# A minibinder for a bacterial epimerase/dehydratase domain

The target comes from an NAD-dependent epimerase/dehydratase domain-containing protein of a Saprospirales bacterium.

Target sequence: MIRIGITGQTGFLGTHLFNTLGLYPDRFIRIPFSDEYFTDQDKLRSFVCQCDVIVHLAAVIRHAEPVLLKEINIRLVYKLIEAMEAEEVAPYGYTVGRKNYGVS

Starting binder, 63 residues: MIKEVPEVMKDDLKLLGDNMVVFIFDIKEKTLELYGKKYGEELLEEIKDIAEKRGWKVEIVEN

Predicted starting complex, target first:
Amino acid sequence: MIRIGITGQTGFLGTHLFNTLGLYPDRFIRIPFSDEYFTDQDKLRSFVCQCDVIVHLAAVIRHAEPVLLKEINIRLVYKLIEAMEAEEVAPYGYTVGRKNYGVS
Amino acid sequence: MIKEVPEVMKDDLKLLGDNMVVFIFDIKEKTLELYGKKYGEELLEEIKDIAEKRGWKVEIVEN
């Protein structure tokens, strides 16, 4: 079973891809995400530690503001990578008496 | 990369790649696939550089 989170755009495409994964419940576990997680590092780390794969949807093409969308998406990628790095060094789940997941 | 995720999404990603940019992170393998080059080539190249400097194996997937 593959644990998958979908982040970024929550509109039509995000819903469509989320539902597509739901057609394969024997292959995928969909991990809930909320955009507020990008503003709370502890919540973002908790989300990341539950995932095997993260699919980030960037909304870049339908607006006249490509520079702003570029900067937003770069910042979000940094946040995701930083959360993954923090889990690599000090796994969030380690403190609950589970097996150590520090090696991926 | 966990192959099953891109496989079940591949038709959606190719058809919708003309309309948006998608990043697929495989956390265990530390690989990143980037979709939507047509609309976000500069964004994808910058993300690729950032992620590679942080130890990710990155591929920009052609539509």
């Amino acid at each position: 079973m593959i644990r998958i989170g979908i982040t970024g755009q929550t509109g039509f495409l995000g819903t469509h891809l989320f539902n597509t994964l739901g057609l394969y419940p024997d292959r995928f576990i969909r991990i809930p995400f909320s955009d507020e997680y990008f503003t709370d590092q502890d919540k973002l780390r908790s989300f990341v530690c539950q995932c095997d794969v993260i699919v980030h949807l960037a909304a870049v093409i339908r607006h006249a503001e490509p520079v702003l969308l570029k900067e937003i998406n770069i910042r979000l990628v940094y946040k995701l990578i930083e959360a993954m790095e923090a889990e690599e060094v000090a796994p969030y789940g380690y403190t609950v008496g589970r097996k150590n997941y520090g090696v991926s | 990369m966990i192959k099953e995720v891109p496989e079940v999404m591949k038709d959606d990603l190719k058809l919708l790649g003309d309309n948006m940019v998608v990043f697929i992170f495989d956390i265990k393998e530390k690989t990143l696939e980037l979709y939507g080059k047509k609309y976000g080539e500069e964004l994808l190249e910058e993300i690729k550089d950032i992620a590679e400097k942080r130890g990710w194996k990155v591929e920009i997937v052609e539509n």

The site has three parts. The binder's first strand pairs with the target strand running from Ile54 to Ala58. On one side, its first helix covers target Leu17, Leu21 and Phe28; on the other, its second helix follows the target helix from Lys70 to Glu85.

Structures and outcomes alike come from computer prediction, with no experiment behind them. Each mutant is compared with the parent sequence, the best design up to that point, and all replacements are in the binder.

## Met20Tyr + Phe23Asn + Lys30Phe

In the first strand, Met20 grazes target Leu13 and Ala58, and Phe23 packs against target His56 and Val77. Lys30, in the second strand, forms a salt bridge with target Glu88. According to the prediction, the mutant is no better or worse at holding the target. Tyr20 hydrogen-bonds to target Gln9 and packs more widely, perhaps offsetting the lost Val77 contact and salt bridge.

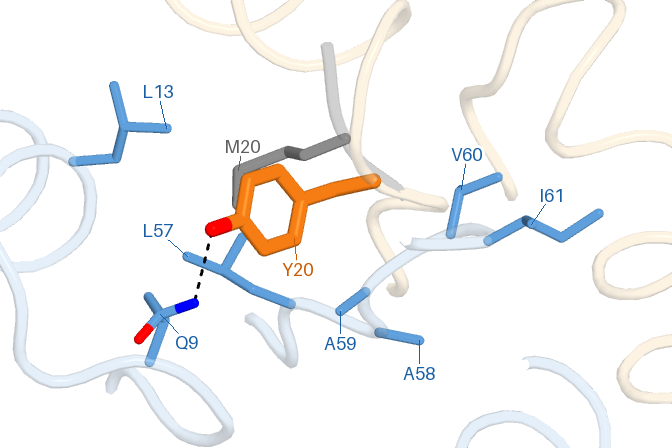
Met20Tyr near target Gln9, Leu13 and Leu57 to Ile61, with the old side chain gray, the new one orange and target residues blue. The close-ups each come from a single predicted structure, whose polar contacts are dashed; the text follows the consensus of the predictions, so the two can differ.

## Leu16His

Leu16, in the loop after the first helix, rests on target Leu13. The variant is predicted to bind about equally well. Histidine keeps that contact and adds target Phe12, apparently to little effect.

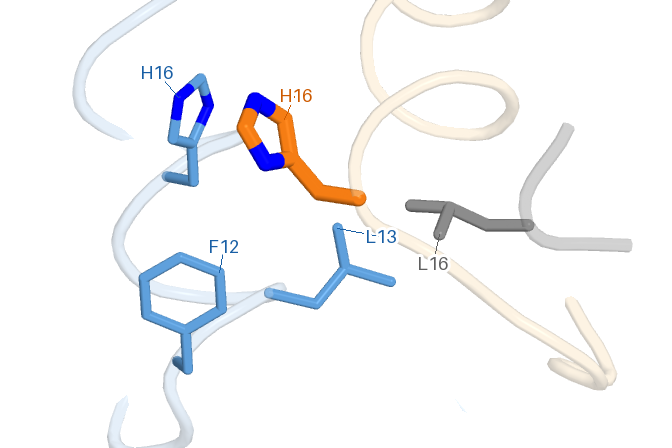
Leu16His near target Phe12, Leu13 and His16, with the old binder superposed on the new pose.

## Arg54Trp

Arg54, in the second helix, lies against target Ile81 and pairs with target Glu85. The replacement leaves the complex's computed stability essentially unchanged. Tryptophan covers both residues while binder Lys30 takes over the salt bridge, which may explain the even exchange.

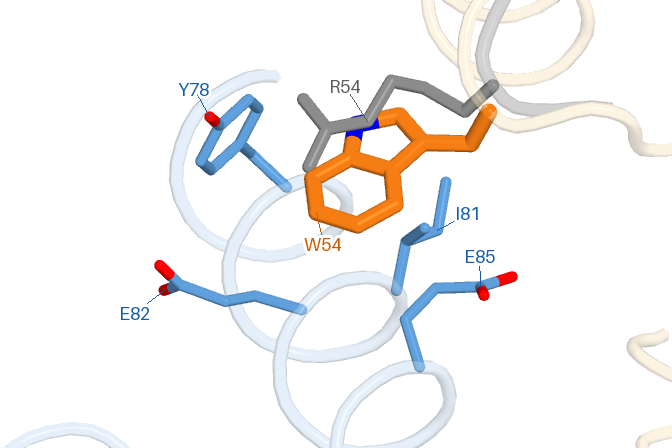
Arg54Trp beside target Tyr78, Ile81, Glu82 and Glu85.

## Phe23Ile

Phe23 bonds to target His56 through the backbone and packs against His56 and Val77. Phe23Ile is predicted to be favorable for binding, and the mutant becomes the parent sequence. Isoleucine keeps the His56 contacts but not Val77. Elsewhere, binder Asn19 gains a backbone hydrogen bond to target Val60, and Glu4 a salt bridge to target Arg27. A smaller, β-branched residue, well suited to strands, may let the pairing extend.

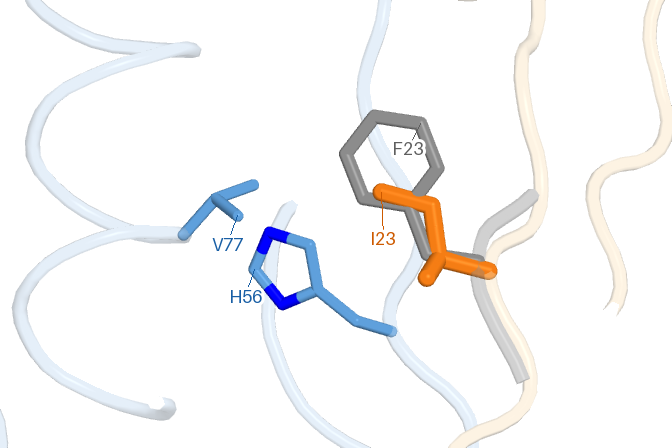
Phe23Ile beside target His56 and Val77.

## Asp12Pro

Asp12, in the first helix, hydrogen-bonds to target His16 and Thr20 and touches target Leu17. Our model suggests that proline here does not affect recognition. Its ring lies against the same residues, so nonpolar contact seems to substitute for the hydrogen bonds. The parent keeps aspartate.

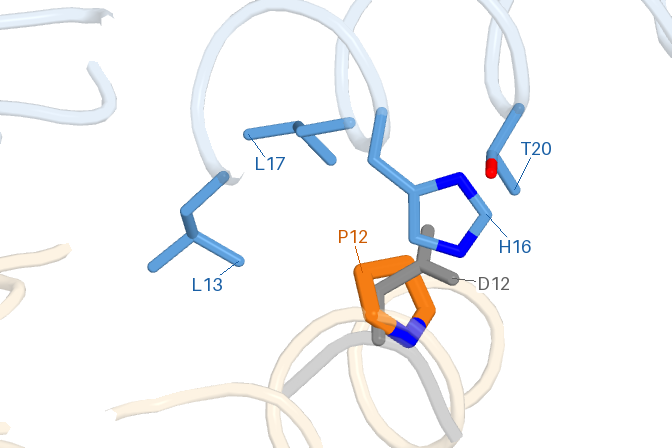
Asp12Pro near target Leu13, His16, Leu17 and Thr20.

## Met20Trp + Ile23Ser + Leu43Ile

Met20 now covers target Leu57 to Ala59, Ile23 meets target His56, and Leu43, in the second helix, contacts target Val60, Asn73 and Ile74. The prediction makes this mutant worse at holding the target. Trp20 adds target Gln9 and Leu13, but Ser23 retains only its backbone bond, and Ile43 trades Asn73 and Ile74 for Lys70. Thinner packing at 23 or 43 may outweigh the added bulk.

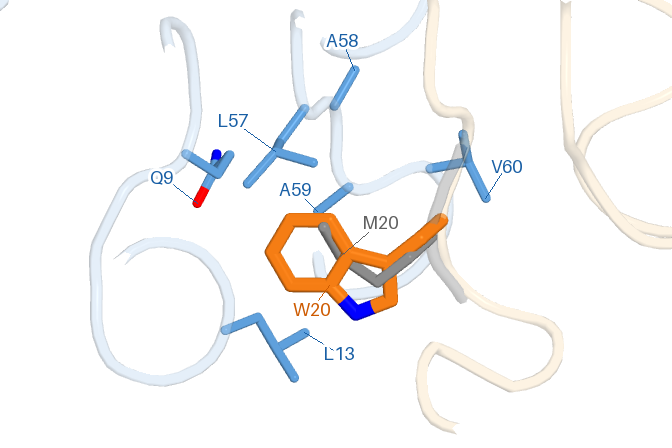
Met20Trp near target Gln9, Leu13 and Leu57 to Val60.

## Leu15Tyr

Leu15, in the first helix, has no lasting contact with the target. The tyrosine variant is expected to bind less well. Its ring reaches target Leu13, but the Asn19 backbone bond and Glu4 salt bridge disappear, suggesting that accommodating it disturbs the binder's seating.

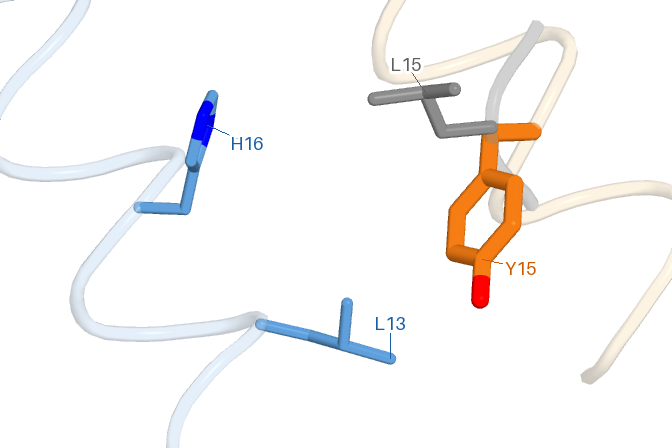
Leu15Tyr near target Leu13 and His16.

## Met20Arg + Val21Ile + Asp26Thr

Along the first strand, Met20 covers target Leu57 to Ala59, Val21 bonds to the backbone of target Ala58, and Asp26 brushes target Asp52. Together the replacements destabilize the modelled complex. Arg20 hydrogen-bonds to the backbone of target Gln9 but leaves Ala58 and Ala59, Ile21 adds packing on Ala58, and Thr26 stays peripheral. The Asn19 backbone bond is again lost, a possible cause that cannot be assigned to any one replacement.

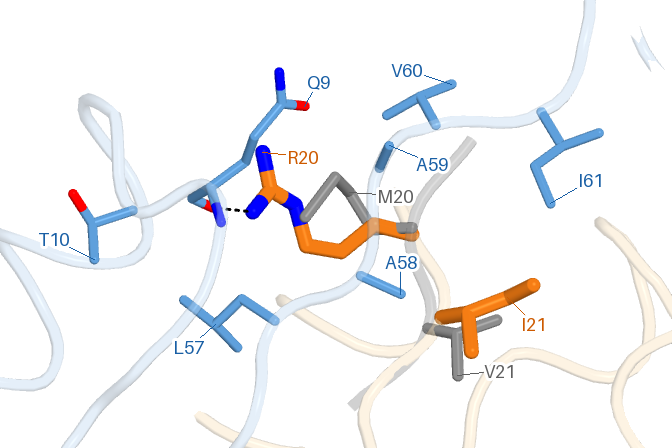
Met20Arg and Val21Ile near target Gln9, Thr10 and Leu57 to Ile61.

## Met9Leu + Asp12Pro + Leu43Phe

Met9, in the first helix, contacts target Leu17, Leu21 and Val55. Asp12 hydrogen-bonds to target His16 and Thr20, and Leu43 touches target Val60, Asn73 and Ile74. The combination is predicted to favor binding, and all three replacements enter the parent sequence.

Leu9 keeps Leu17 and Leu21, Pro12 packs against His16, Leu17 and Thr20, and Phe43 retains leucine's partners. Binder Leu13 and Leu15 now reach target Leu17 and His16, respectively, suggesting a snugger first helix. Proline alone was neutral, so the gain probably needs at least one of the other changes.

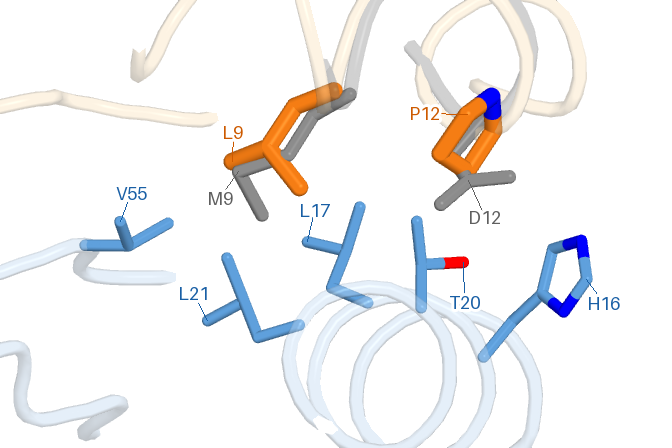
Asp12Pro and Met9Leu near target His16, Leu17, Thr20, Leu21 and Val55.

## Pro12Asp + Asn19Asp + Phe43Ile

Pro12 lies on target His16, Leu17 and Thr20, loop residue Asn19 bonds to the backbone of target Val60, and Phe43 meets target Val60, Asn73 and Ile74. Our model suggests that this mutant recognizes the target about as well as its parent, which is retained. Asp12 hydrogen-bonds to Thr20, Asp19 preserves the backbone bond and touches target Ile61, and Ile43 adds target Lys70. Neither Pro12 nor Phe43 seems indispensable in this setting.

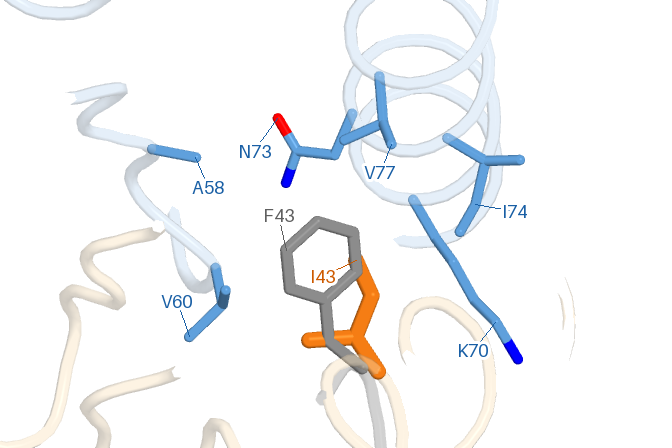
Phe43Ile among target Ala58, Val60, Lys70, Asn73, Ile74 and Val77.

## Ile27Tyr

Ile27, just past the first strand, nestles among target Cys51, Asp52, Ile54 and Met84 and bonds to the Asp52 backbone. According to the prediction, tyrosine makes the binder far worse at holding the target. It keeps the backbone bond, reaches target Val48 and hydrogen-bonds to the Met84 backbone, but stops packing against Cys51, Asp52 and Ile54. The long ring apparently cannot fit where isoleucine does.

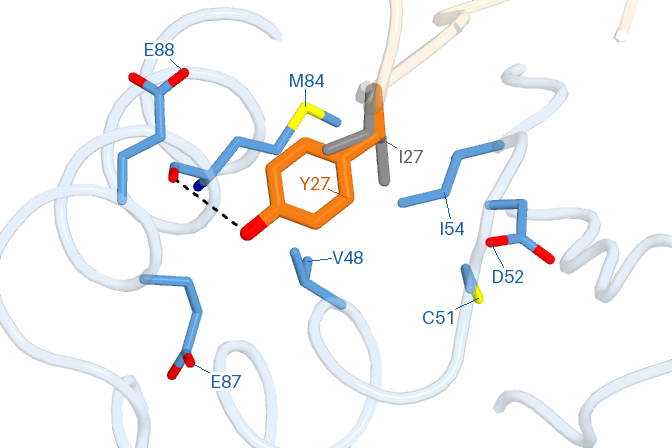
Ile27Tyr among target Val48, Cys51, Asp52, Ile54, Met84, Glu87 and Glu88.

## Glu4Ala + Leu16Phe + Ile47Lys

Glu4, in the first helix, pairs with target Arg27 and touches target Ile2 and Phe28. Leu16 skims target Leu13, and Ile47, in the second helix, contacts target Val77. Predicted binding is much weaker for this variant. Ala4 loses the salt bridge, Phe16 meets target Phe12 and Leu13, and Lys47 leaves Val77 for Ile74 and Tyr78. Both the lost ion pair and a charge on a hydrophobic face are plausible causes.

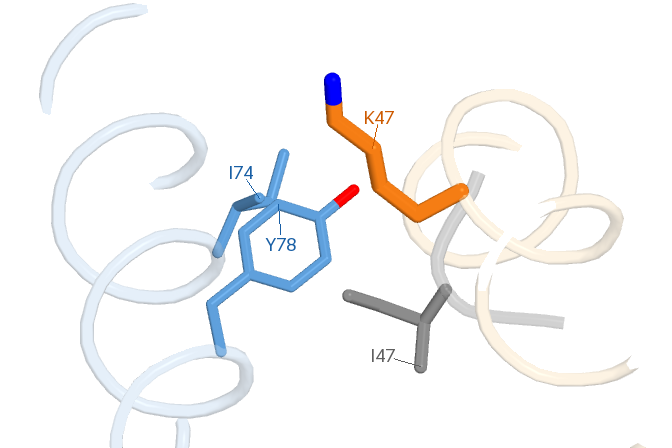
Ile47Lys near target Ile74 and Tyr78, with the old binder superposed on the new pose.

## Asn19Phe

Asn19 extends the strand pairing through its backbone bond to target Val60. Phenylalanine strongly destabilizes the computed complex. The bond vanishes and the ring only brushes target Leu13. Since aspartate preserved the bond, the loop may need a conformation that small polar residues adopt more readily.

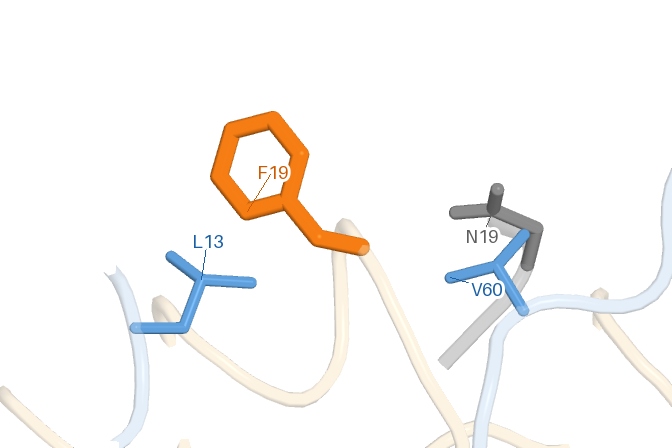
Asn19Phe near target Leu13 and Val60, with the old binder superposed on the new pose.

## Phe25His

Phe25, in the first strand, bonds to the backbone of target Ile54 and packs against Ile54, Leu80 and Met84. Phe25His is predicted to be highly unfavorable for binding. Histidine keeps that bond but loses Leu80, and the Asn19 backbone bond also goes. A smaller, polar ring is probably a poor match for this hydrophobic pocket.

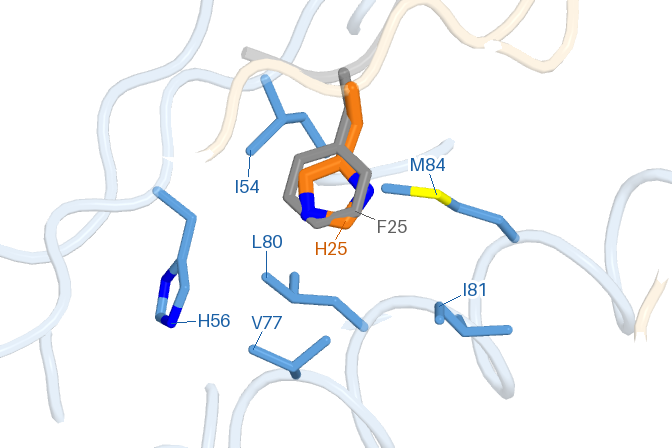
Phe25His among target Ile54, His56, Val77, Leu80, Ile81 and Met84.

## Met20Thr + Asp26Glu + Glu42Asp

Met20 covers target Leu57 to Ala59, Asp26 grazes target Asp52 and Val53, and Glu42, in the second helix, pairs with target Lys70. Our model suggests that the combination hinders recognition. Thr20 and Glu26 make only glancing contact, and Asp42 loses the salt bridge, presumably because it is too short.

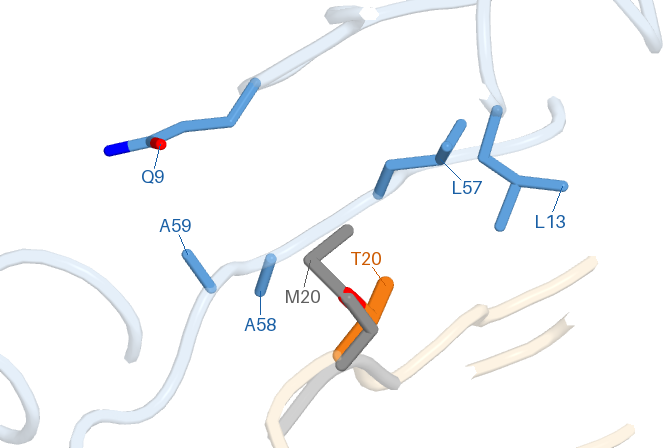
Met20Thr, from the triple mutant, near target Gln9, Leu13 and Leu57 to Ala59.

## Met20Thr

Here only Met20, with its contacts to target Leu57 to Ala59, is replaced. The prediction leaves the binder no better or worse at holding the target, although threonine hardly reaches it. Methionine's packing therefore seems dispensable, and the preceding loss probably involves Glu42Asp or Asp26Glu. The broken salt bridge makes Glu42Asp the likelier cause.

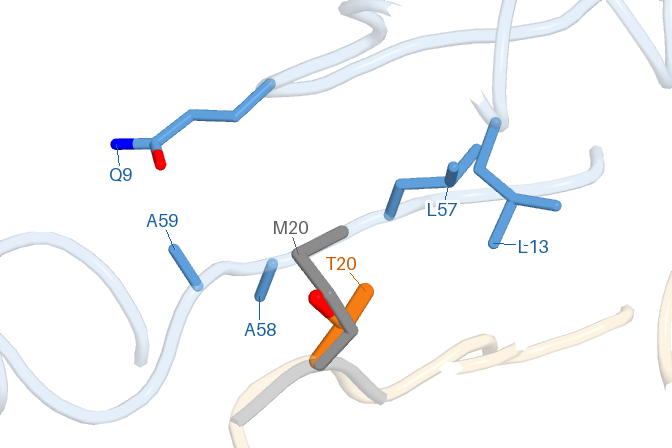
Met20Thr alone near target Gln9, Leu13 and Leu57 to Ala59.

## Glu4Ala + Leu15Met + Phe25His

Glu4 pairs with target Arg27, Leu15 touches target His16, and Phe25 sits among target Ile54, Leu80 and Met84. This variant is expected to bind much less well. Ala4 loses contact, Met15 stays on His16, and the binder shifts, with His25 bonding to the backbone of target Asp52 instead of Ile54. The strand appears to slip out of register, though Phe25His alone already carried a large predicted penalty.

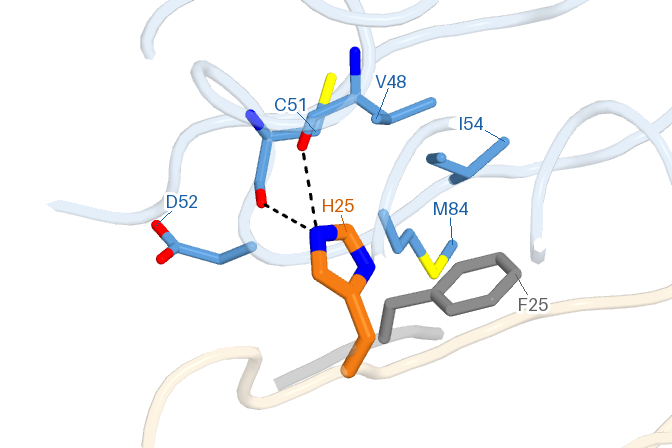
Phe25His near target Val48, Cys51, Asp52, Ile54 and Met84, with the old binder superposed on the new pose.

## Ile23Val

Ile23 meets target His56 through both backbone and side chain. Valine destabilizes the modelled complex. It keeps both interactions, so the contacts do not explain the loss. Being one carbon smaller, it may fill the space less completely, which would mean that β-branching alone is insufficient.

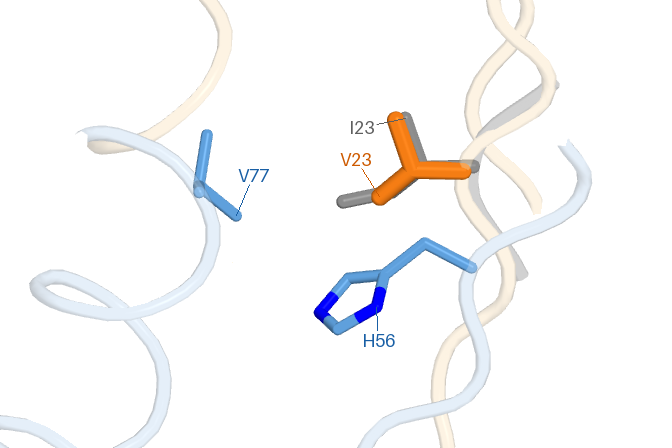
Ile23Val beside target His56 and Val77.

## Glu4Ile + Ile27Pro + Tyr39Ala

Glu4 pairs with target Arg27, Ile27 bonds to target Asp52 and packs beside Cys51, Ile54 and Met84, and Tyr39, in the second helix, leans on target Arg62. The combination is predicted to be very unfavorable for binding. Ile4 retains only target Ile2, Pro27 only Met84, and Ala39 merely brushes target Val60. Proline lacks an amide hydrogen, which could explain the missing backbone bond, but each replacement may contribute.

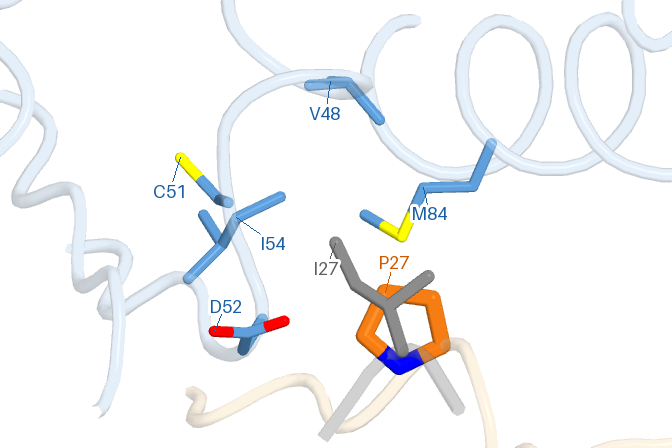
Ile27Pro near target Val48, Cys51, Asp52, Ile54 and Met84.

## What the target asks of a binder

The best design carries Met9Leu + Asp12Pro + Phe23Ile + Leu43Phe. Its interface is confidently modelled, and it is predicted to bind far better than the starting binder.

Final sequence: MIKEVPEVLKDPLKLLGDNMVVIIFDIKEKTLELYGKKYGEEFLEEIKDIAEKRGWKVEIVEN

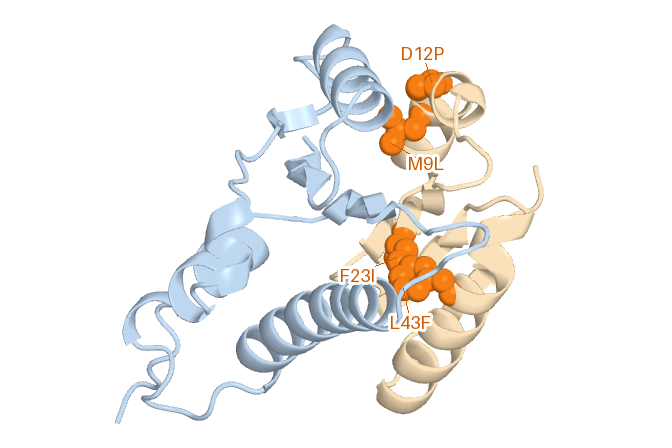
The final complex, with the target pale blue, the binder pale orange and side chains that differ from the start as orange spheres.

The predictions favor unbroken backbone pairing from binder positions 19 to 27 with target Val60 back to Asp52. Along it, they prefer a small polar residue at 19, isoleucine over phenylalanine or valine at 23, phenylalanine in the hydrophobic pocket at 25, and a compact aliphatic side chain at 27.

On the flanks, they favor nonpolar helix faces: Leu9 against target Leu17 and Leu21, and hydrophobic residues at 43 and 47 against target Ile74 and Val77. Glutamates at 4 and 42, reaching target Arg27 and Lys70, also seem worth keeping. These flanking preferences rest on combined replacements and are less certain.

Positions 12, 16, 20 and 54 each tolerate a quite different side chain. The predictions argue against aromatic bulk at 15, 19 or 27 and a polar ring at 25, and new side-chain contacts do not appear to make up for a shortened strand pairing.